# Design review: a nanobody against the glucose-specific EIIA component

Target, the bacterial PTS system glucose-specific EIIA component: MSETLILKAPVSGVVYPLERVPDPVFAQKLVGDGLSVDPTDSCLRAPCAGEVIHVHPASHALTLRTAEGVEVLMHIGIDTVSMKGAGFTPRVKAGDRVETGAPLIDFDLDAVATQAKSLLTQIIITSL

Starting nanobody (VHH): EVQLVESGGGLVQAGGSLRLSCVASGIDEPFDFSAWYRQPPGNERDWVATISTQRRTYADSVKGRFTVSRDNAKNTLYLQMNSLEPEDTATYYCWDILSRIWGQGTLVTVSS

Predicted complex (target, then binder):
Amino acid sequence: MSETLILKAPVSGVVYPLERVPDPVFAQKLVGDGLSVDPTDSCLRAPCAGEVIHVHPASHALTLRTAEGVEVLMHIGIDTVSMKGAGFTPRVKAGDRVETGAPLIDFDLDAVATQAKSLLTQIIITSL
Amino acid sequence: EVQLVESGGGLVQAGGSLRLSCVASGIDEPFDFSAWYRQPPGNERDWVATISTQRRTYADSVKGRFTVSRDNAKNTLYLQMNSLEPEDTATYYCWDILSRIWGQGTLVTVSS
């Protein structure tokens, strides 16, 4: 039996509860529970070892699955899908295996800050 | 470009059942994180249900009566609606959470 999943912060920054996110889907935990980070750097990194199961075509969101079947959604900013991939560079693709700390998505922090509704980046366990 | 198309709406007597479908075209978009909303005539859209990976959540007003599911091979999201009440009368929309894309809606009318 798995005892504990330990997640390292996927991006440097200030941690906020999901309830503070200015988007009801995340704030009301409709897709799962987790936290948000107000980022201070510009590279999203793997919070744990696992397989990349999906990278959104707009490159603002990625789902990682651990060997134990725990799925972690990482969603950069709010309304960032409207940037249509501008300012996001994925470093991985679906099917890739990654270790903790591996670069996943580079993003233009200044572009997100000026163009998106929020920089708050969600880290959500979606399998429970 | 991804489009969502709902179907399966219609007129049904109270106590009846309907199954709604939402088919995604454009193929770049799995239904990993999707929702059903409904808009009663003259009102705002209300959340009905969310499906993520294996987790499904429901508004209190539909718990026990509605079931959300998906068939990824067909790129189709379903809403099974049982024990329908007149208050369930609305246009039902599917919504892709990560892409922020709405379907065009399908009308459900529940008569007493």
């Amino acid at each position: 039996m798995s005892e504990t999943l330990i997640l390292k912060a996927p991006v440097s920054g200030v941690v906020y509860p999901l309830e503070r996110v200015p988007d009801p889907v995340f704030a009301q935990k409709l897709v799962g529970d987790g936290l948000s980070v107000d980022p201070t750097d510009s590279c999203l990194r793997a919070p744990c070892a696992g397989e990349v199961i999906h990278v959104h075509p707009a490159s603002h969101a990625l789902t990682l699955r651990t060997a134990e079947g725990v799925e972690v959604l990482m969603h950069i900013g709010i309304d960032t899908v409207s940037m249509k991939g501008a300012g996001f560079t994925p470093r991985v693709k679906a099917g890739d295996r990654v270790e903790t700390g591996a670069p996943l998505i580079d993003f233009d922090l200044d572009a997100v800050a000026t163009q998106a509704k929020s920089l708050l980046t969600q880290i959500i366990i979606t399998s429970l | 470009e991804v489009q969502l198309v709902e179907s399966g709406g219609g007129l049904v007597q109270a106590g009846g059942s309907l199954r709604l479908s939402c088919v995604a075209s454009g193929i770049d978009e799995p239904f990993d994180f999707s929702a059903w909303y409904r808009q009663p005539p003259g009102n705002e859209r209300d959340w009905v249900a969310t499906i993520s990976t294996q987790r499904r959540t429901y508004a209190d007003s539909v718990k026990g009566r509605f079931t959300v599911s998906r068939d990824n091979a067909k790129n189709t999201l379903y809403l099974q609606m049982n024990s329908l009440e007149p208050e369930d009368t609305a246009t039902y929309y599917c919504w892709d959470i990560l892409s922020r894309i709405w379907g065009q809606g399908t009308l459900v009318t529940v008569s007493s």

The site combines a hydrophobic patch, formed by target V25, L30, V31 and L73, with a more polar rim that includes D23, H56, E71 and the backbone around T126. The binder's CDR3 reaches from target V25 across to H56, CDR2 lies along L30 and the C-terminal residues, and CDR1 sets an aromatic ring between them. Numbering is sequential along each chain and follows no antibody scheme.

All structures and outcomes here come from computation, not measurement. Each variant is built on the running best, initially the starting design, and its replacements are kept only if the prediction improves.

## 1. F33Y

Binder F33 in CDR1 rests against target V31, L73 and T126. With F33Y, the complex is predicted to hold together about as before.

The tyrosine keeps L73 and T126, loses V31 and hydrogen-bonds to target T63. Elsewhere, binder E29 meets target P57 and binder T57 bonds to the target L30 backbone, while binder T53 leaves target E71. Gains and losses appear to cancel, and F33 stays.

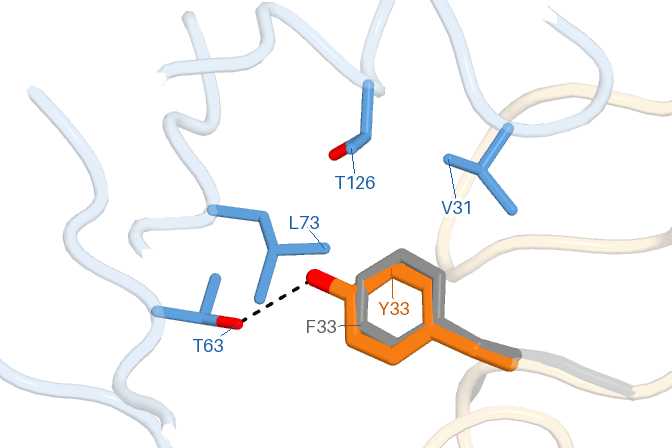
F33Y beside target V31, T63, L73 and T126, with the old side chain in gray, the new one in orange and target residues in blue. Dashes in these pictures mark polar contacts in a single prediction; the text counts only contacts that most of the models share.

## 2. D28T

Binder D28 in CDR1 has no lasting contact with the target. Following D28T, the complex shows essentially unchanged predicted binding.

The threonine only grazes target P57. Binder Q54 takes over from T53 against target E71 and bonds to the target G69 backbone. Position 28 seems too peripheral for this replacement to matter, and it is not kept.

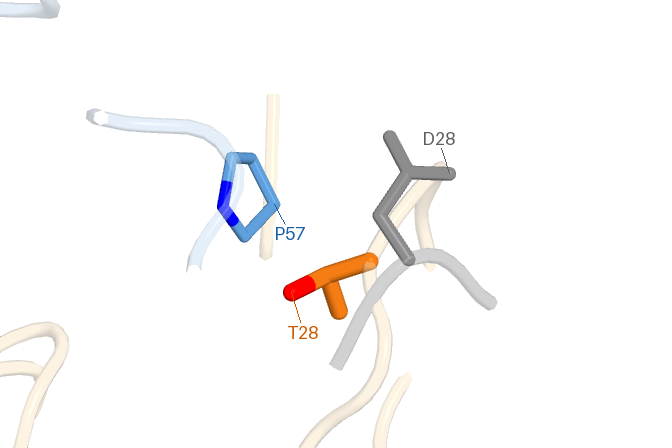
D28T near target P57.

## 3. L98Y

Binder L98 in CDR3 nestles among target H56, A61 and L73, and its backbone hydrogen-bonds to target H60. For the L98Y variant, the computed result is a large loss of binding relative to the running best.

No reliable bound arrangement emerges. A plausible reason is that the recess fits a compact aliphatic group but cannot take a longer, rigid ring with a polar tip.

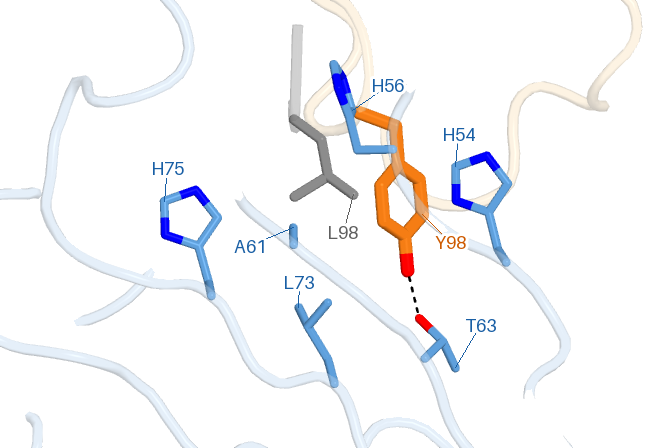
L98Y among target H54, H56, A61, T63, L73 and H75.

## 4. E29P

Binder E29 in CDR1 makes no consistent target contact. With E29P, the modelled complex remains about as strong as before.

Proline settles against target H54, while binder R55 loses its hydrogen bond to the target K29 backbone. The loop evidently tolerates a rigid residue here, but the exchange seems to bring no net benefit, so E29 stays.

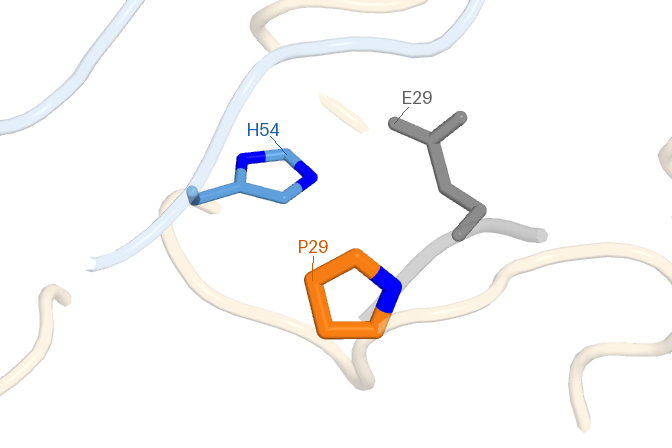
E29P beside target H54, with the old binder laid onto the new pose.

## 5. F33N

This variant puts a small amide in place of the binder F33 ring, which contacts target V31, L73 and T126. Following F33N, the complex shows severely impaired predicted binding.

Asparagine retains only a glancing contact with V31. Since tyrosine is tolerated, the likely problem is the loss of nonpolar surface, which nothing else in this version of CDR1 makes up. The starting design remains the running best.

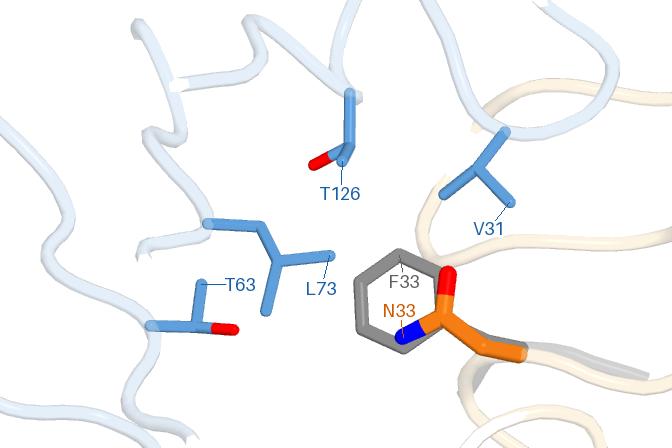
F33N with target V31, T63, L73 and T126.

## 6. R55W and W95M

Binder R55 in CDR2 bonds to the target K29 backbone and lies against L128, while binder W95 in CDR3 covers target V25. For R55W with W95M, predicted binding is roughly at parity with the running best.

W55 spreads over target V31, G32, T126, S127 and L128 and bonds to the T126 backbone, whereas M95 scarcely reaches V25. Binder D32 gains target H54, and binder R100 trades target V81 for V25. A gain at 55 may offset a loss at 95, but neither replacement is tested alone, and neither is kept.

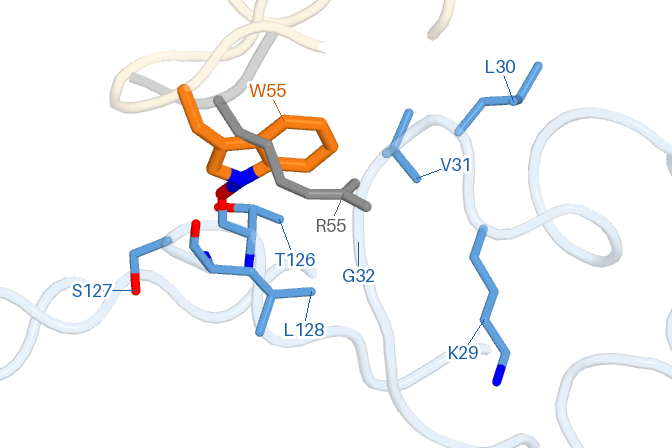
R55W with target K29 to G32 and T126 to L128.

## 7. E29Y and R100L

Binder E29 has no regular partner, while R100 in CDR3 forms a salt bridge with target D23 and leans on V81. Owing to E29Y and R100L together, the complex is predicted to weaken sharply.

The binder cannot be placed with confidence. Leucine cannot pair with an acidic side chain, which makes the missing salt bridge a reasonable suspect, although the bulky tyrosine may also contribute.

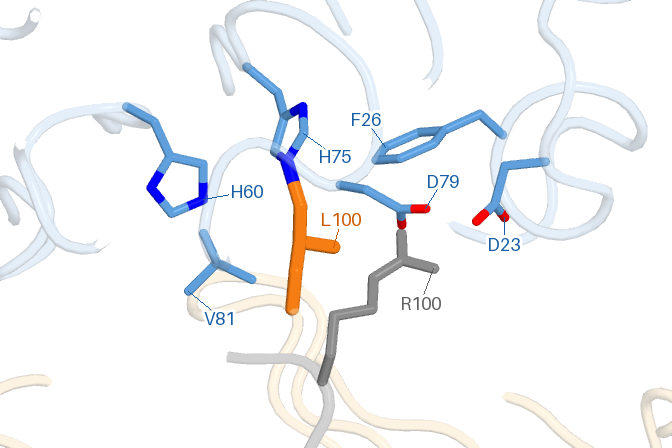
R100L among target D23, F26, H60, H75, D79 and V81.

## 8. T57R

Binder T57 in CDR2 only brushes target L30. Following T57R, the complex shows improved predicted binding, and this variant becomes the running best.

Arginine lies against target V31 and hydrogen-bonds to the backbones of T126 and L128. Its length probably brings hydrogen-bond donors to carbonyls that threonine cannot reach. Elsewhere, binder E29 meets target P57, binder T50 bonds to the target L30 backbone, and binder R100 adds a salt bridge to target D79. In exchange, binder F33 loses target V31 and binder R55 loses its bond to target K29.

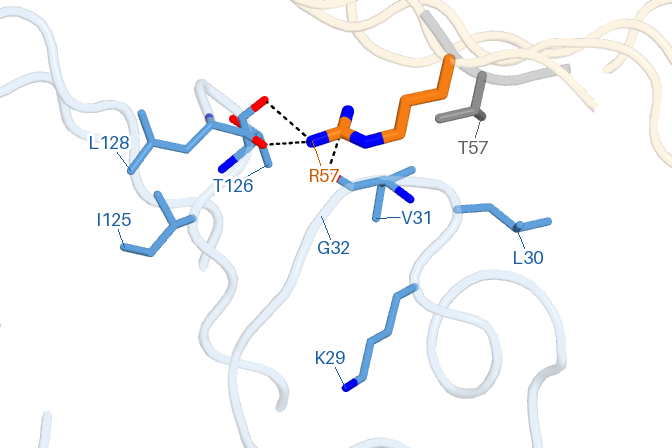
T57R with target K29 to G32, I125, T126 and L128.

## 9. R55G

With R57 in place, binder R55 rests on target L128. For the R55G variant, computed binding falls far below that of the running best.

There is no dependable pose, and the modest L128 contact hardly explains so large a drop. Glycine may both uncover the target's C-terminus and loosen CDR2. That would fit the earlier tolerance of a large tryptophan here, albeit alongside another replacement.

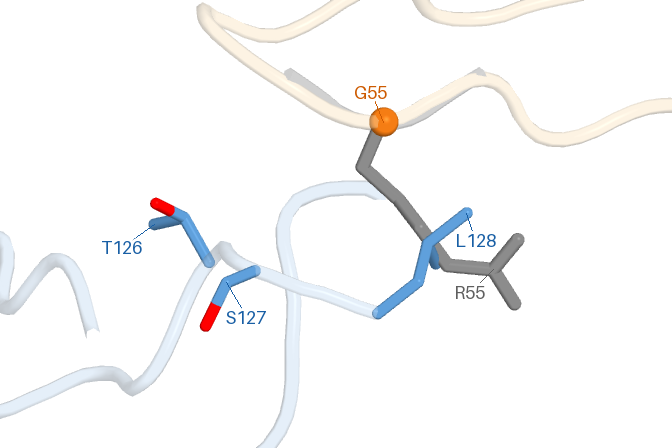
R55G beside target T126, S127 and L128.

## 10. T50W

Binder T50 in CDR2 sits against target L30 and bonds to its backbone. Owing to T50W, the modelled complex weakens greatly.

Its bound geometry is uncertain. Threonine lies close to the target loop, so an indole probably crowds that loop while also removing the hydroxyl suited to bonding with it.

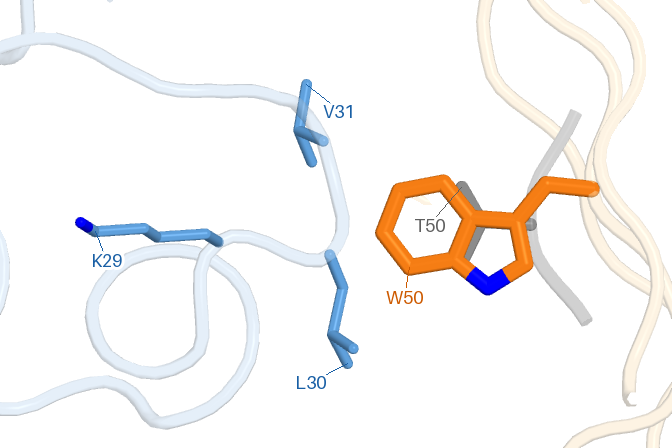
T50W next to target K29, L30 and V31.

## 11. S52Y and R57K

In CDR2, binder S52 bonds to the target T126 backbone, while binder R57 contacts target V31 and bonds to the T126 and L128 backbones. Following S52Y and R57K, the complex shows much poorer predicted binding.

No trustworthy pose results. Tyrosine may be too large for the space at 52, and lysine keeps the charge but lacks arginine's broad, planar array of donors. The two effects cannot be separated.

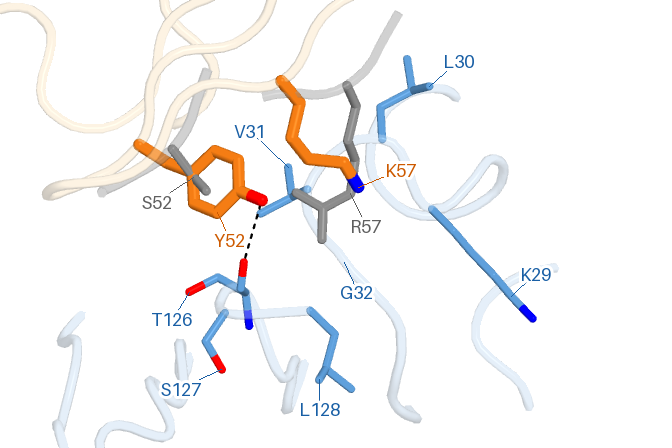
R57K and S52Y with target K29 to G32 and T126 to L128.

## 12. T50K and L98F

Binder T50 holds target L30, and binder L98 contacts target H56, A61 and L73 while bonding through its backbone to H60. For T50K with L98F, the predicted result is a large loss of binding against the running best.

The new contacts cannot be read reliably. Both replacements enlarge positions where a bigger residue has already fared poorly, so crowding at either is plausible. Lysine also brings a charge next to hydrophobic L30.

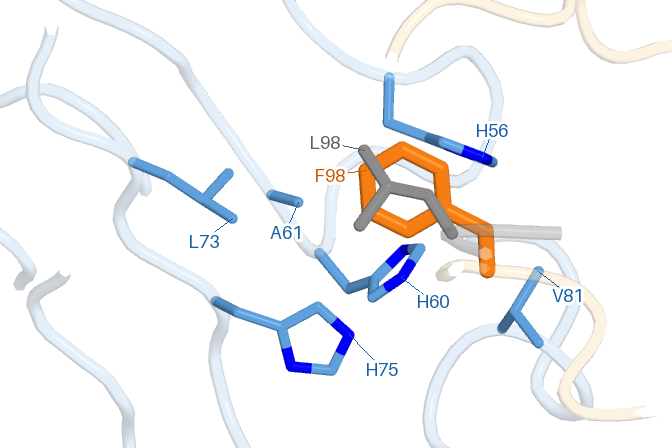
L98F among target H56, H60, A61, L73, H75 and V81.

## 13. F33K and S99P

Binder F33 now touches target L73 and T126, and S99 in CDR3 hydrogen-bonds to target H56. Owing to F33K and S99P, the complex is expected to become far weaker.

The binder finds no convincing placement. Lysine would put a charge against a largely nonpolar surface, while proline removes the serine hydroxyl and may distort the backbone beside binder L98. Either could be responsible.

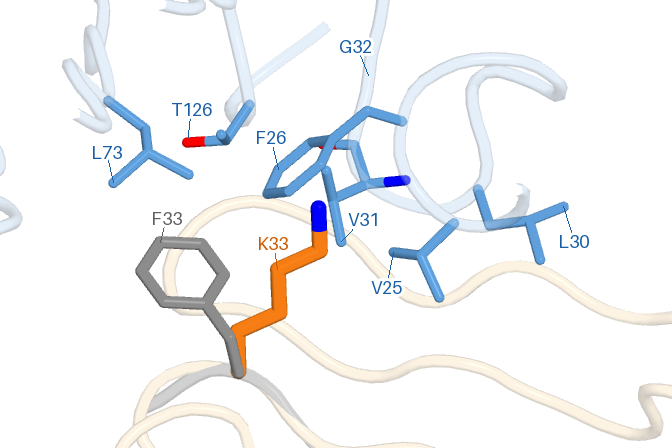
F33K, with the variant laid onto the earlier design's pose, near target V25, F26, L30, V31, L73 and T126.

## 14. I97V

Binder I97 in CDR3 spans target V25 and V31. Following I97V, the complex shows impaired predicted binding, and the T57R design remains the running best.

Valine touches the same residues, so the contacts alone do not explain the loss. Being one carbon smaller, it probably fills the hydrophobic space less snugly.

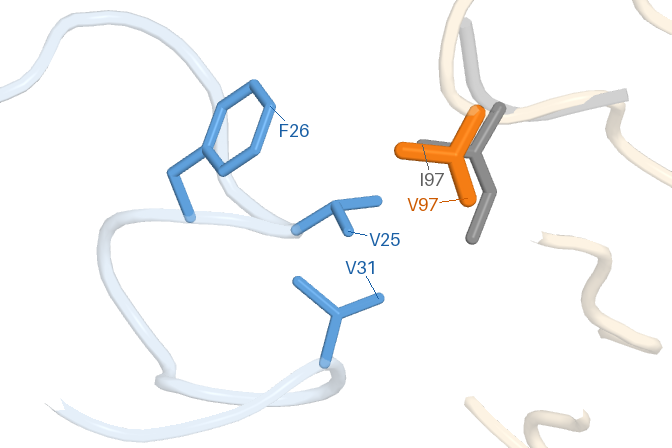
I97V against target V25, F26 and V31.

## 15. S52A

Binder S52 hydrogen-bonds to the backbone of target T126. For the S52A variant, the computed result is a gain in binding over the running best, and A52 is carried forward with R57.

Alanine gives up that bond and fits against target V31. A hydrogen bond from binder Q54 to target E71 also disappears. A partly buried hydroxyl must repay the cost of shedding water, and a methyl group may simply suit this spot better, especially with R57 already bonding to the T126 backbone.

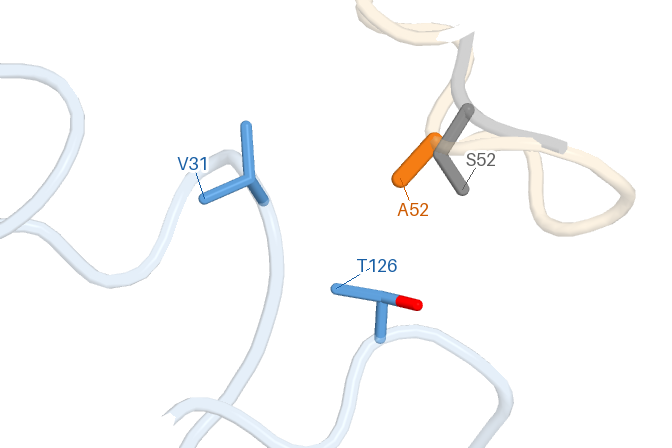
S52A with target V31 and T126.

## 16. T50N and L98F

Binder T50 still contacts target L30 and bonds to its backbone, and binder L98 still sits among target H56, A61 and L73, with its backbone bonded to H60. Owing to T50N and L98F, the predicted complex weakens drastically.

Again there is no credible pose. Both variants containing L98F fare badly, which casts suspicion on the ring, but each also replaces T50, so the cause remains open. Neither replacement is kept.

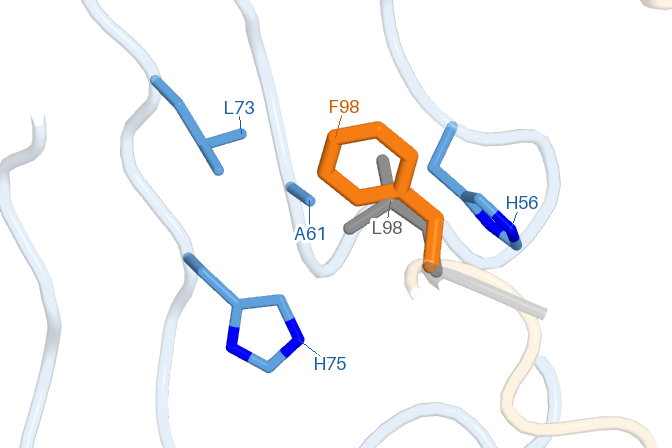
L98F with target H56, A61, L73 and H75.

## 17. D32F and F33N

In CDR1, binder D32 has no persistent target contact, while F33 lies against target L73 and T126. Following D32F and F33N, the complex shows improved predicted binding, and both replacements join the running best.

F32 covers target I53, H54 and T63, while N33 only skims L73 and T126. In effect, the loop's aromatic contact moves to a neighbouring strand surface. F33N alone is very damaging in the starting design, so the new ring plausibly compensates for the old one. However, D32F is never tested alone and the background now includes A52 and R57, so the gain belongs to the pair.

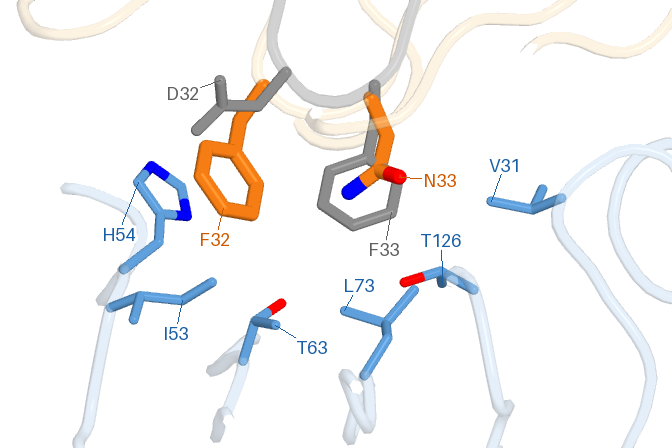
D32F and F33N with target V31, I53, H54, T63, L73 and T126.

## The best design

The overall best carries D32F, F33N, S52A and T57R. Its interface is modelled with confidence, and its predicted binding is far better than that of the starting design.

Final sequence: EVQLVESGGGLVQAGGSLRLSCVASGIDEPFFNSAWYRQPPGNERDWVATIATQRRRYADSVKGRFTVSRDNAKNTLYLQMNSLEPEDTATYYCWDILSRIWGQGTLVTVSS

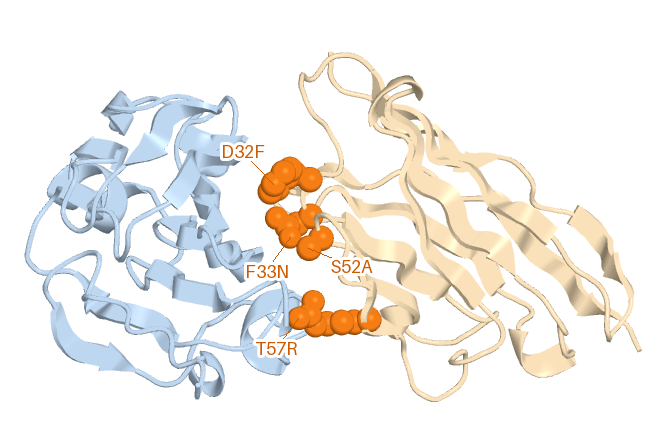
The whole final complex, with the target in pale blue, the binder in pale orange and the side chains that differ from the start as orange spheres.

## What this target wants from a binder

The predictions favor closely fitted hydrophobic side chains at the centre. Binder I97 spans target V25 and V31 better than valine does, and binder L98 suits the recess formed by target H56, A61 and L73. Binder W47 and W95 cover target L30 and V25, respectively. CDR1 does best with an aromatic ring on the target, either at 33 or, in the best design, at 32 against I53, H54 and T63, paired with N33.

In CDR2, the favored pattern is small residues close to the target and long ones reaching toward its C-terminus. Binder T50 and A52 fit against target L30 and V31, and a large side chain at 55 covers target S127 and L128. Binder R57 bonds to the backbones of target V31, T126 and L128. On the polar rim, the best design retains binder S99 for target H56, T53 for target E71, and R100 for the acidic target pair D23 and D79, although no variant isolates their contributions.

The predictions disfavor tryptophan at 50, tyrosine at 98, glycine at 55, a shorter side chain at 97, and removing the CDR1 ring without supplying another. Evidence from paired replacements, which is less certain, also argues against lysine or asparagine at 50, bulk at 52, lysine at 33 or 57, phenylalanine at 98, proline at 99 and losing the charge at 100.